Scientist: The target is a TIGR02646 family protein from Gammaproteobacteria: MKKLVRSNAPACLANLVSGRDGWESADKTQIWEAIDIMQGGFCAYCECKLSRKHIEHFKTRTSYTHLTFDWNNLFGSCGDSSQKGGWKRCGIYKDNGAGAYDPEHLIKPDIDNPSDYLLFLTTGDVRPHANLSAEDKFIATETIRVLNLNNDPVLFGSRKSAIIAELKEIEVFYELMAEQTGDDFDELLQDELSRIKSLEFSTALTHAWCYNTKY
The starting minibinder is: MSKEKREVIEAVQRLLIKAFGPSIEERSKKKLAELLYVRVGLPGISAKEIGRLGEKYLEERRKELPSATELEKVKILIEALEKAANEIRRRSQ

Predicted complex (target, then binder):
């Protein structure tokens, strides 16, 4: 999960009123255009490339009807309601499989910096970051549980595979640059960090580059 | 990028093809050559001479390459380039 910068609100939302207008009245094409600017075609939660997808209400329409057309409540999430195999991860799991939770205890990636809460390990696991307050550790733990970020085998396997492929690049880089410092090192490292921003699971890859001192 | 630096980078890229084979991905080849340029200290080294002597010293290690991991190939290439660069520097005195 990476920090997202909100794009401009889709114009179609401006005159829609919760309770008067149904969700079907929203121009989903305009909303997806804005989401794709914000998220780059990746899931807001797990950072997989979006294929089967839905417009995710962070606070559900059922419990927070007044936020139905609030742009700040919308993300793009992987999965859709027609998928076989049940409620696997991310927005589909949050809304159907997670049971009871408080959305104030979840990381909201357009407000919070998820890397302050979450550490992605080279094993493929995601865990609460070190040295969190009890409150922030609870937020990290609930986010992992409610979005099922560790227990979906497809997500875990895909994230681990991406990390393993990147570890080869990391090993070579730090072998070449282990005793180098200064502007040349920083520039070359920044080039690698910029490259991985366009990849699936870019936060997990960034953590492998920056926090795995063994490579 | 200066013409001099570009020519050295291209010479190192040819050695990378020799060490890794022609299937090496273009982005990886370019990136490794830039890393090797810094790591070995190739600024000011003749592209023609580092290419020739680098190839000579890499060829001396050719039997190690088929069984080498990606990292081991990089280490072999560092050693070949360091040997070549040191020889070039001594000849310049």
């Amino acid at each position: 999960m990476k920090k997202l910068v909100r794009s401009n609100a889709p114009a179609c939302l401006a005159n829609l009123v919760s309770g008067r207008d149904g969700w079907e009245s929203a121009d989903k094409t305009q909303i997806w255009e804005a989401i794709d600017i914000m998220q780059g075609g990746f899931c807001a939660y797990c950072e997989c490339k979006l294929s089967r997808k839905h417009i995710e209400h962070f606070k559900t329409r059922t419990s927070y009807t007044h936020l139905t057309f609030d742009w700040n409540n919308l993300f793009g999430s992987c999965g859709d309601s027609s998928q076989k195999g049940g409620w696997k991860r991310c927005g589909i799991y949050k809304d159907n499989g997670a049971g009871a939770y408080d959305p104030e205890h979840l990381i909201k990636p357009d407000i919070d910096n998820p890397s302050d809460y979450l550490l992605f390990l080279t094993t493929g696991d995601v865990r609460p970051h070190a040295n969190l307050s009890a409150e922030d550790k609870f937020i990290a733990t609930e986010t992992i549980r409610v979005l099922n970020l560790n227990n979906d085998p497809v997500l875990f396997g895909s994230r681990k595979s991406a990390i393993i492929a990147e570890l080869k690049e990391i090993e070579v880089f730090y072998e070449l640059m282990a005793e180098q410092t200064g502007d040349d090192f920083d520039e070359l490292l920044q080039d690698e960090l910029s490259r991985i921003k366009s990849l699936e699971f870019s936060t997990a890859l960034t953590h492998a580059w920056c926090y795995n001192t063994k490579y | 990028m200066s013409k001099e630096k570009r020519e050295v980078i291209e010479a190192v890229q040819r050695l990378l093809i020799k060490a890794f084979g022609p299937s090496i991905e273009e982005r990886s080849k370019k990136k490794l050559a830039e890393l090797l340029y810094v790591r070995v200290g190739l600024p000011g080294i003749s592209a023609k001479e580092i290419g020739r002597l680098g190839e000579k010293y890499l060829e001396e290690r050719r039997k190690e390459l088929p069984s080498a991991t990606e990292l081991e190939k990089v280490k072999i290439l560092i050693e070949a380039l360091e040997k070549a660069a040191n020889e070039i520097r001594r000849r310049s005195q």

Colleague: All structures and binding effects here are predicted by computation, not measured.

Scientist: What does L32I do in the binder's helix 2?

Colleague: The starting design has no reliable placement on the target, so its contacts, including those of L32, are unknown. The swap is predicted to be tolerated, without displacing the start as the current lead. I32 rests against target V172, and probably changes little because the two side chains are so alike.

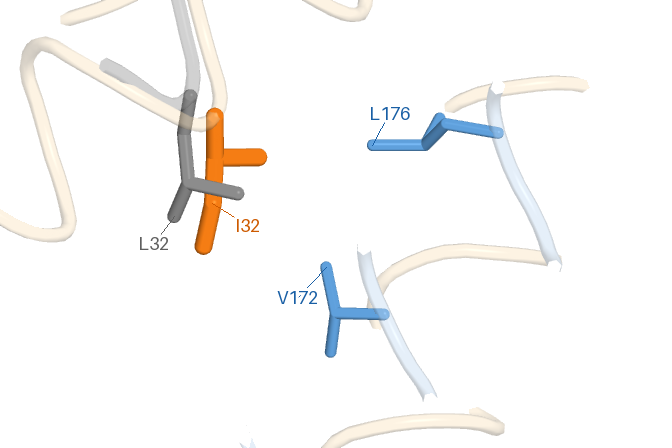
L32I near target V172 and L176, with the old side chain gray, the new one orange and target residues blue. Only one of the repeated predictions is pictured each time, with dashes for its possible hydrogen bonds; the description keeps to bonds found in a majority of the models.

Scientist: And R39V, farther along that helix?

Colleague: The predicted effect is negative. A long, charged side chain becomes short and nonpolar, but neither version docks convincingly, so contacts cannot explain the drop.

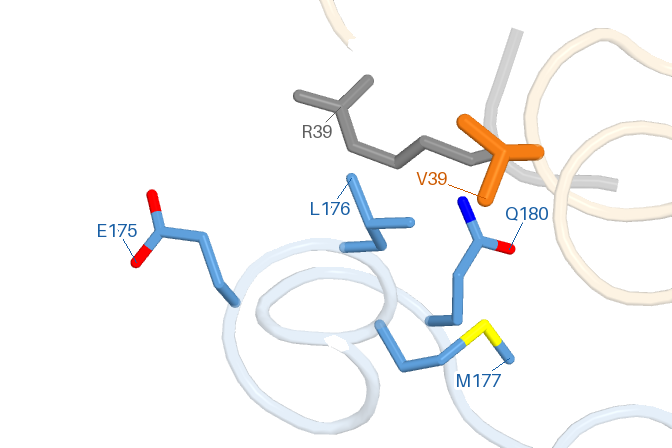
R39V with target E175, L176, M177 and Q180.

Scientist: What about L35V/L71E, in helices 2 and 4?

Colleague: Shortening one leucine and making the other acidic is computed to be unfavorable. The binder's placement remains uncertain, and either swap could be responsible.

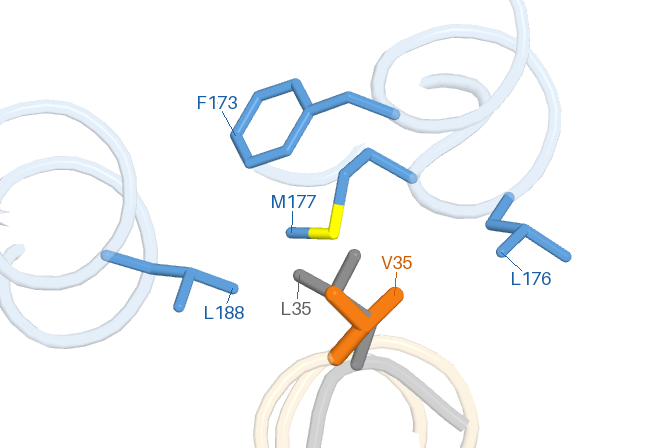
L35V with target F173, L176, M177 and L188.

Scientist: How does L36V/V38E fare in helix 2?

Colleague: This candidate is predicted to bind worse. Both swaps remove nonpolar surface, which might matter, but there is no dependable model of the complex to confirm it.

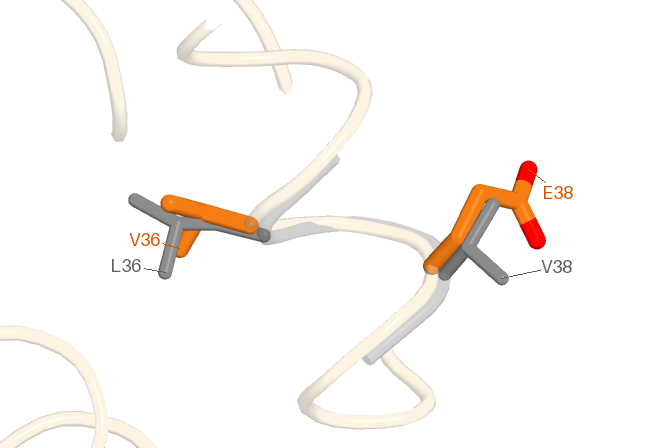
L36V/V38E, with the old binder laid onto the new pose.

Scientist: What if helix 4 takes L71K alone?

Colleague: Lysine is predicted to be tolerated, ranking about level with leucine. With the docking still unresolved, I cannot say why. The start remains the current lead.

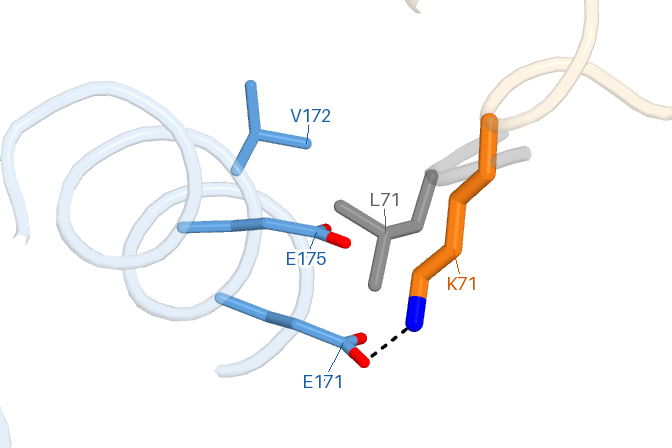
L71K with target E171, V172 and E175.

Scientist: What happens with L32Y/E34R in helix 2?

Colleague: The pair is predicted to be advantageous and becomes the current lead. The binder now has a defined placement: Y32 touches target L176, while R34 lies against target L188 and forms a salt bridge with D191. Reversing the charge plausibly suits this acidic surface, though the tyrosine may contribute too.

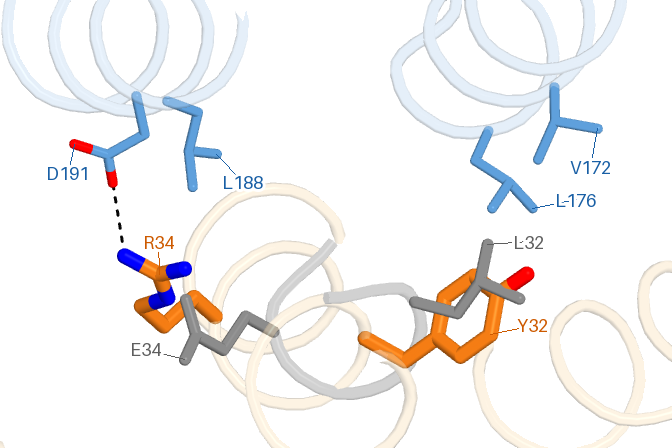
L32Y/E34R with target V172, L176, L188 and D191.

Scientist: Building on that, what does V38L do?

Colleague: V38, in helix 2, contacts target M177, D184 and L188. The predicted effect is positive, so the swap is kept. L38 meets target D184 and F185, and binder L35 shifts from target M177 to F185 and L188. Binder K31 gains a salt bridge to target E192, although R39 and L71 lose interactions with target L176. The longer side chain seems to reseat the helix.

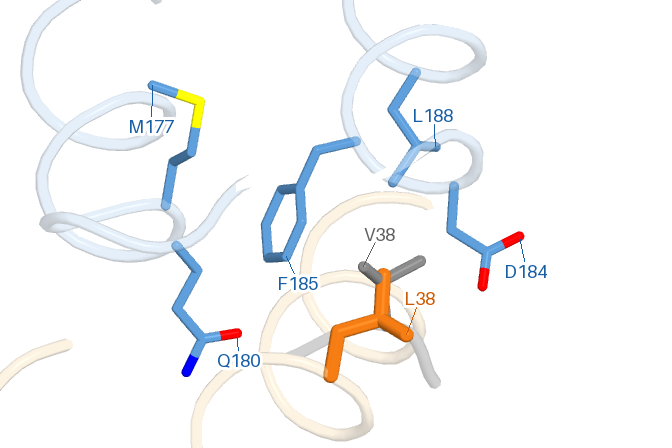
V38L with target M177, Q180, D184, F185 and L188.

Scientist: And K31R/R39A, on the same helix?

Colleague: K31 forms salt bridges with target E169 and E192. R39 lies against target L176 and A178, and its backbone hydrogen-bonds to Q180. The pair is predicted to be severely damaging, leaving no reliable docking. Stripping the long side chain from position 39 may remove support, or arginine may fit poorly at 31.

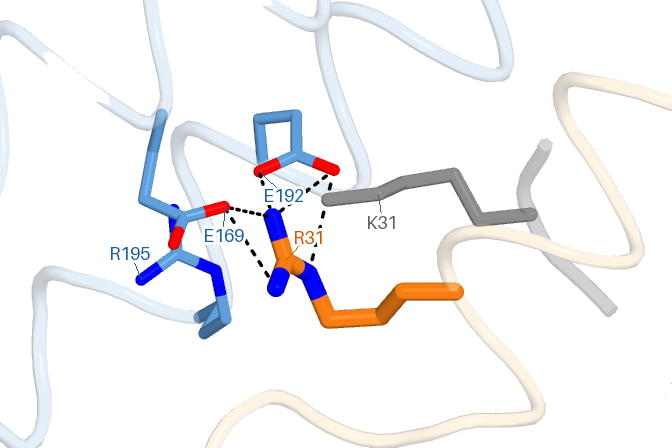
K31R with target E169, E192 and R195.

Scientist: What about K31L, replacing the lysine that pairs with those target glutamates?

Colleague: It is predicted to bind better and joins the current lead. L31 nestles against target E169 and E192. Binder R27 trades a salt bridge with target E192 for one with E166, and the backbone of binder S28 hydrogen-bonds to target E169, although acidic binder E25 also comes near that glutamate. Packing against the glutamates' carbon stems may serve this position better than charge pairing.

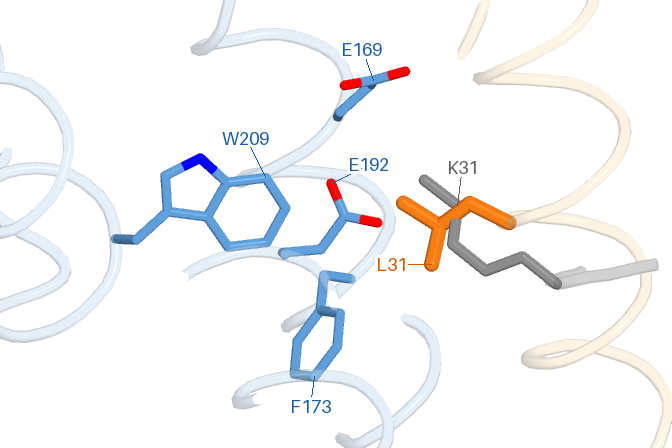
K31L with target E169, F173, E192 and W209.

Scientist: How does L35A/L38P compare?

Colleague: L35 sits among target F173, L176, F185 and L188, and L38 touches D184, F185 and L188. The candidate is computed to be unfavorable. Of those target partners, A35 retains only L176, while P38 meets Q180 instead. Lost hydrophobic packing is a likely cause, and proline may also distort helix 2.

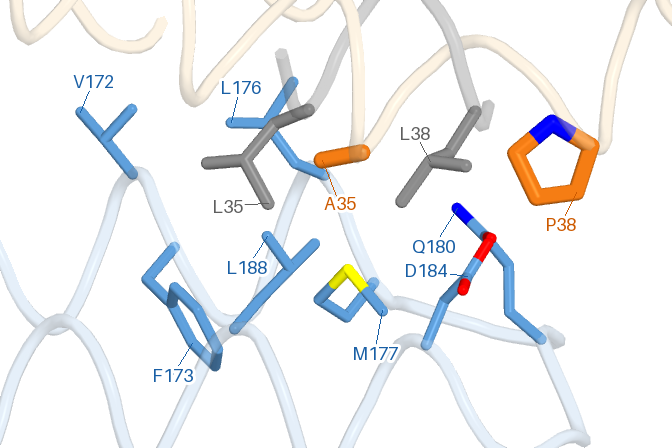
L35A/L38P with target residues including F173, L176, Q180 and L188.

Scientist: And L38H/E70W?

Colleague: L38 covers that same patch, while E70, in helix 4, forms a salt bridge with target K168. The predicted effect is negative. H38 hydrogen-bonds to target D184 but leaves L188, and W70 touches K168 without pairing charges. Binder R27 also loses its salt bridges. These losses probably outweigh the new hydrogen bonding, but neither swap can be singled out.

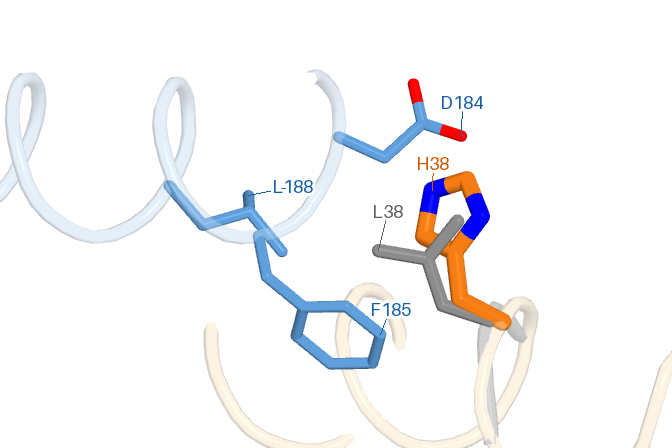
L38H with target D184, F185 and L188.

Scientist: What does L35V/Q93R do?

Colleague: L35 occupies the target's hydrophobic patch, whereas Q93, at the binder's tail, has no lasting contact. This candidate is predicted to bind far worse. V35 reaches only target L176 and M177, and R93 stays unengaged. I suspect valine is too short to fill the site, though it is not tested alone.

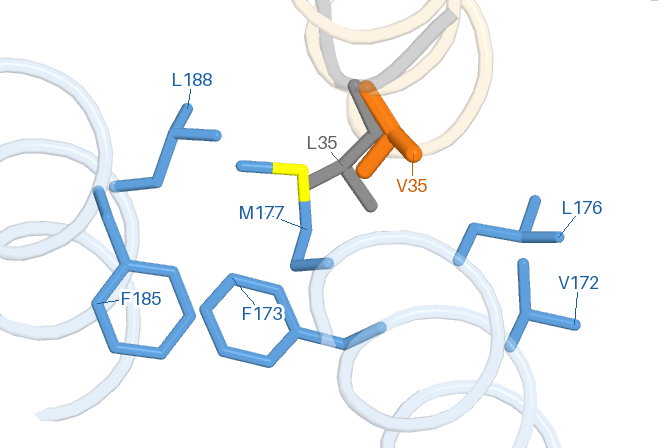
L35V with target residues including F173, L176, M177, F185 and L188.

Scientist: What about R27K/L38Y?

Colleague: R27, in helix 2, pairs with target E166 and E169 beside the like-charged R195, and L38 still contacts target D184, F185 and L188. The swaps are predicted to be tolerated, and the current lead stands. K27 keeps the E166 bridge and hydrogen-bonds to the backbone of target A165, but gives up E169. Y38 lies on D184 and L188. The swaps could be individually neutral or could offset each other.

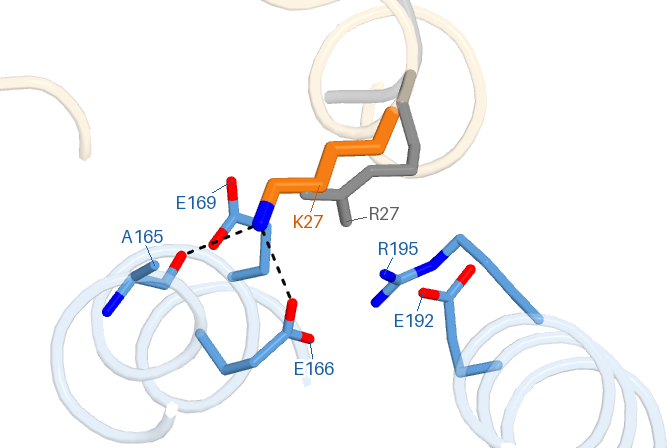
R27K with target A165, E166, E169, E192 and R195.

Scientist: And L38Y/I78L?

Colleague: L38 starts with the same partners, and I78, in helix 4, leans on target L176. This combination is computed to be favorable and is carried forward. Y38 again covers target D184 and L188, while L78 only grazes L176. Binder L35 picks up target V172 and M177 and releases F185. Packing may improve overall, but the previous candidate shows similar shifts, so the contacts do not clearly explain the gain.

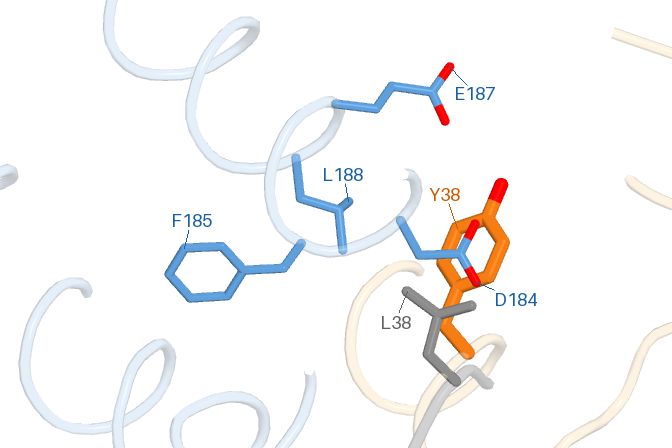
L38Y with target D184, F185, E187 and L188.

Scientist: What happens with R34E, restoring the starting residue?

Colleague: R34 touches target L188 and pairs with D191. The reversal is predicted to be damaging. E34 keeps the L188 contact but loses the salt bridge, which suggests that the positive charge itself matters here.

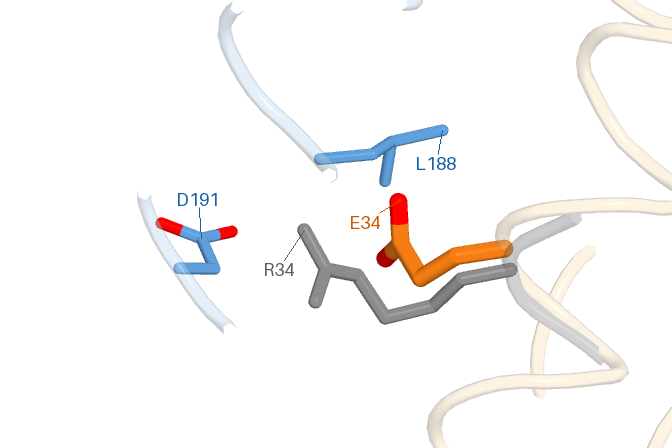
R34E with target L188 and D191.

Scientist: Which candidate is best overall?

Colleague: The one carrying K31L/L32Y/E34R/V38Y/I78L relative to the start. It is predicted to bind far better, with a confidently modelled interface. Its sequence is: MSKEKREVIEAVQRLLIKAFGPSIEERSKKLYARLLYYRVGLPGISAKEIGRLGEKYLEERRKELPSATELEKVKILLEALEKAANEIRRRSQ

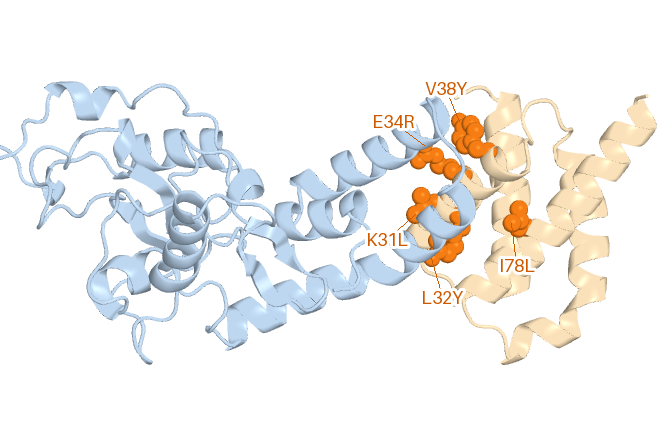
The final complex, with the target pale blue, the binder pale orange and side chains that differ from the start as orange spheres.

Scientist: So what does this target want from a binder?

Colleague: The predictions favor a hydrophobic center with complementary charges around it. In binder helix 2, L35 fills the patch formed by target V172, F173, L176, M177 and L188, with binder Y32 and L36 alongside. Position 31 prefers leucine to lysine despite its acidic neighbors. Position 38 suits a large, mostly nonpolar side chain: leucine, or tyrosine as in the best candidate.

At the edges, binder R34 pairs with target D191, and binder R27 with target E166 and E169, while binder R39 hydrogen-bonds to the backbone of target L176. Helix 4 adds nonpolar contact through L71 and V74, plus salt bridges from E70 to target K168 and from K75 to target E175.

The predictions argue most directly against glutamate at 34. On the less certain evidence of paired swaps, they also disfavor shrinking L35, putting glutamate, proline or histidine at 38, and placing tryptophan at 70. Short nonpolar replacements for R39 fare poorly both alone and in combination.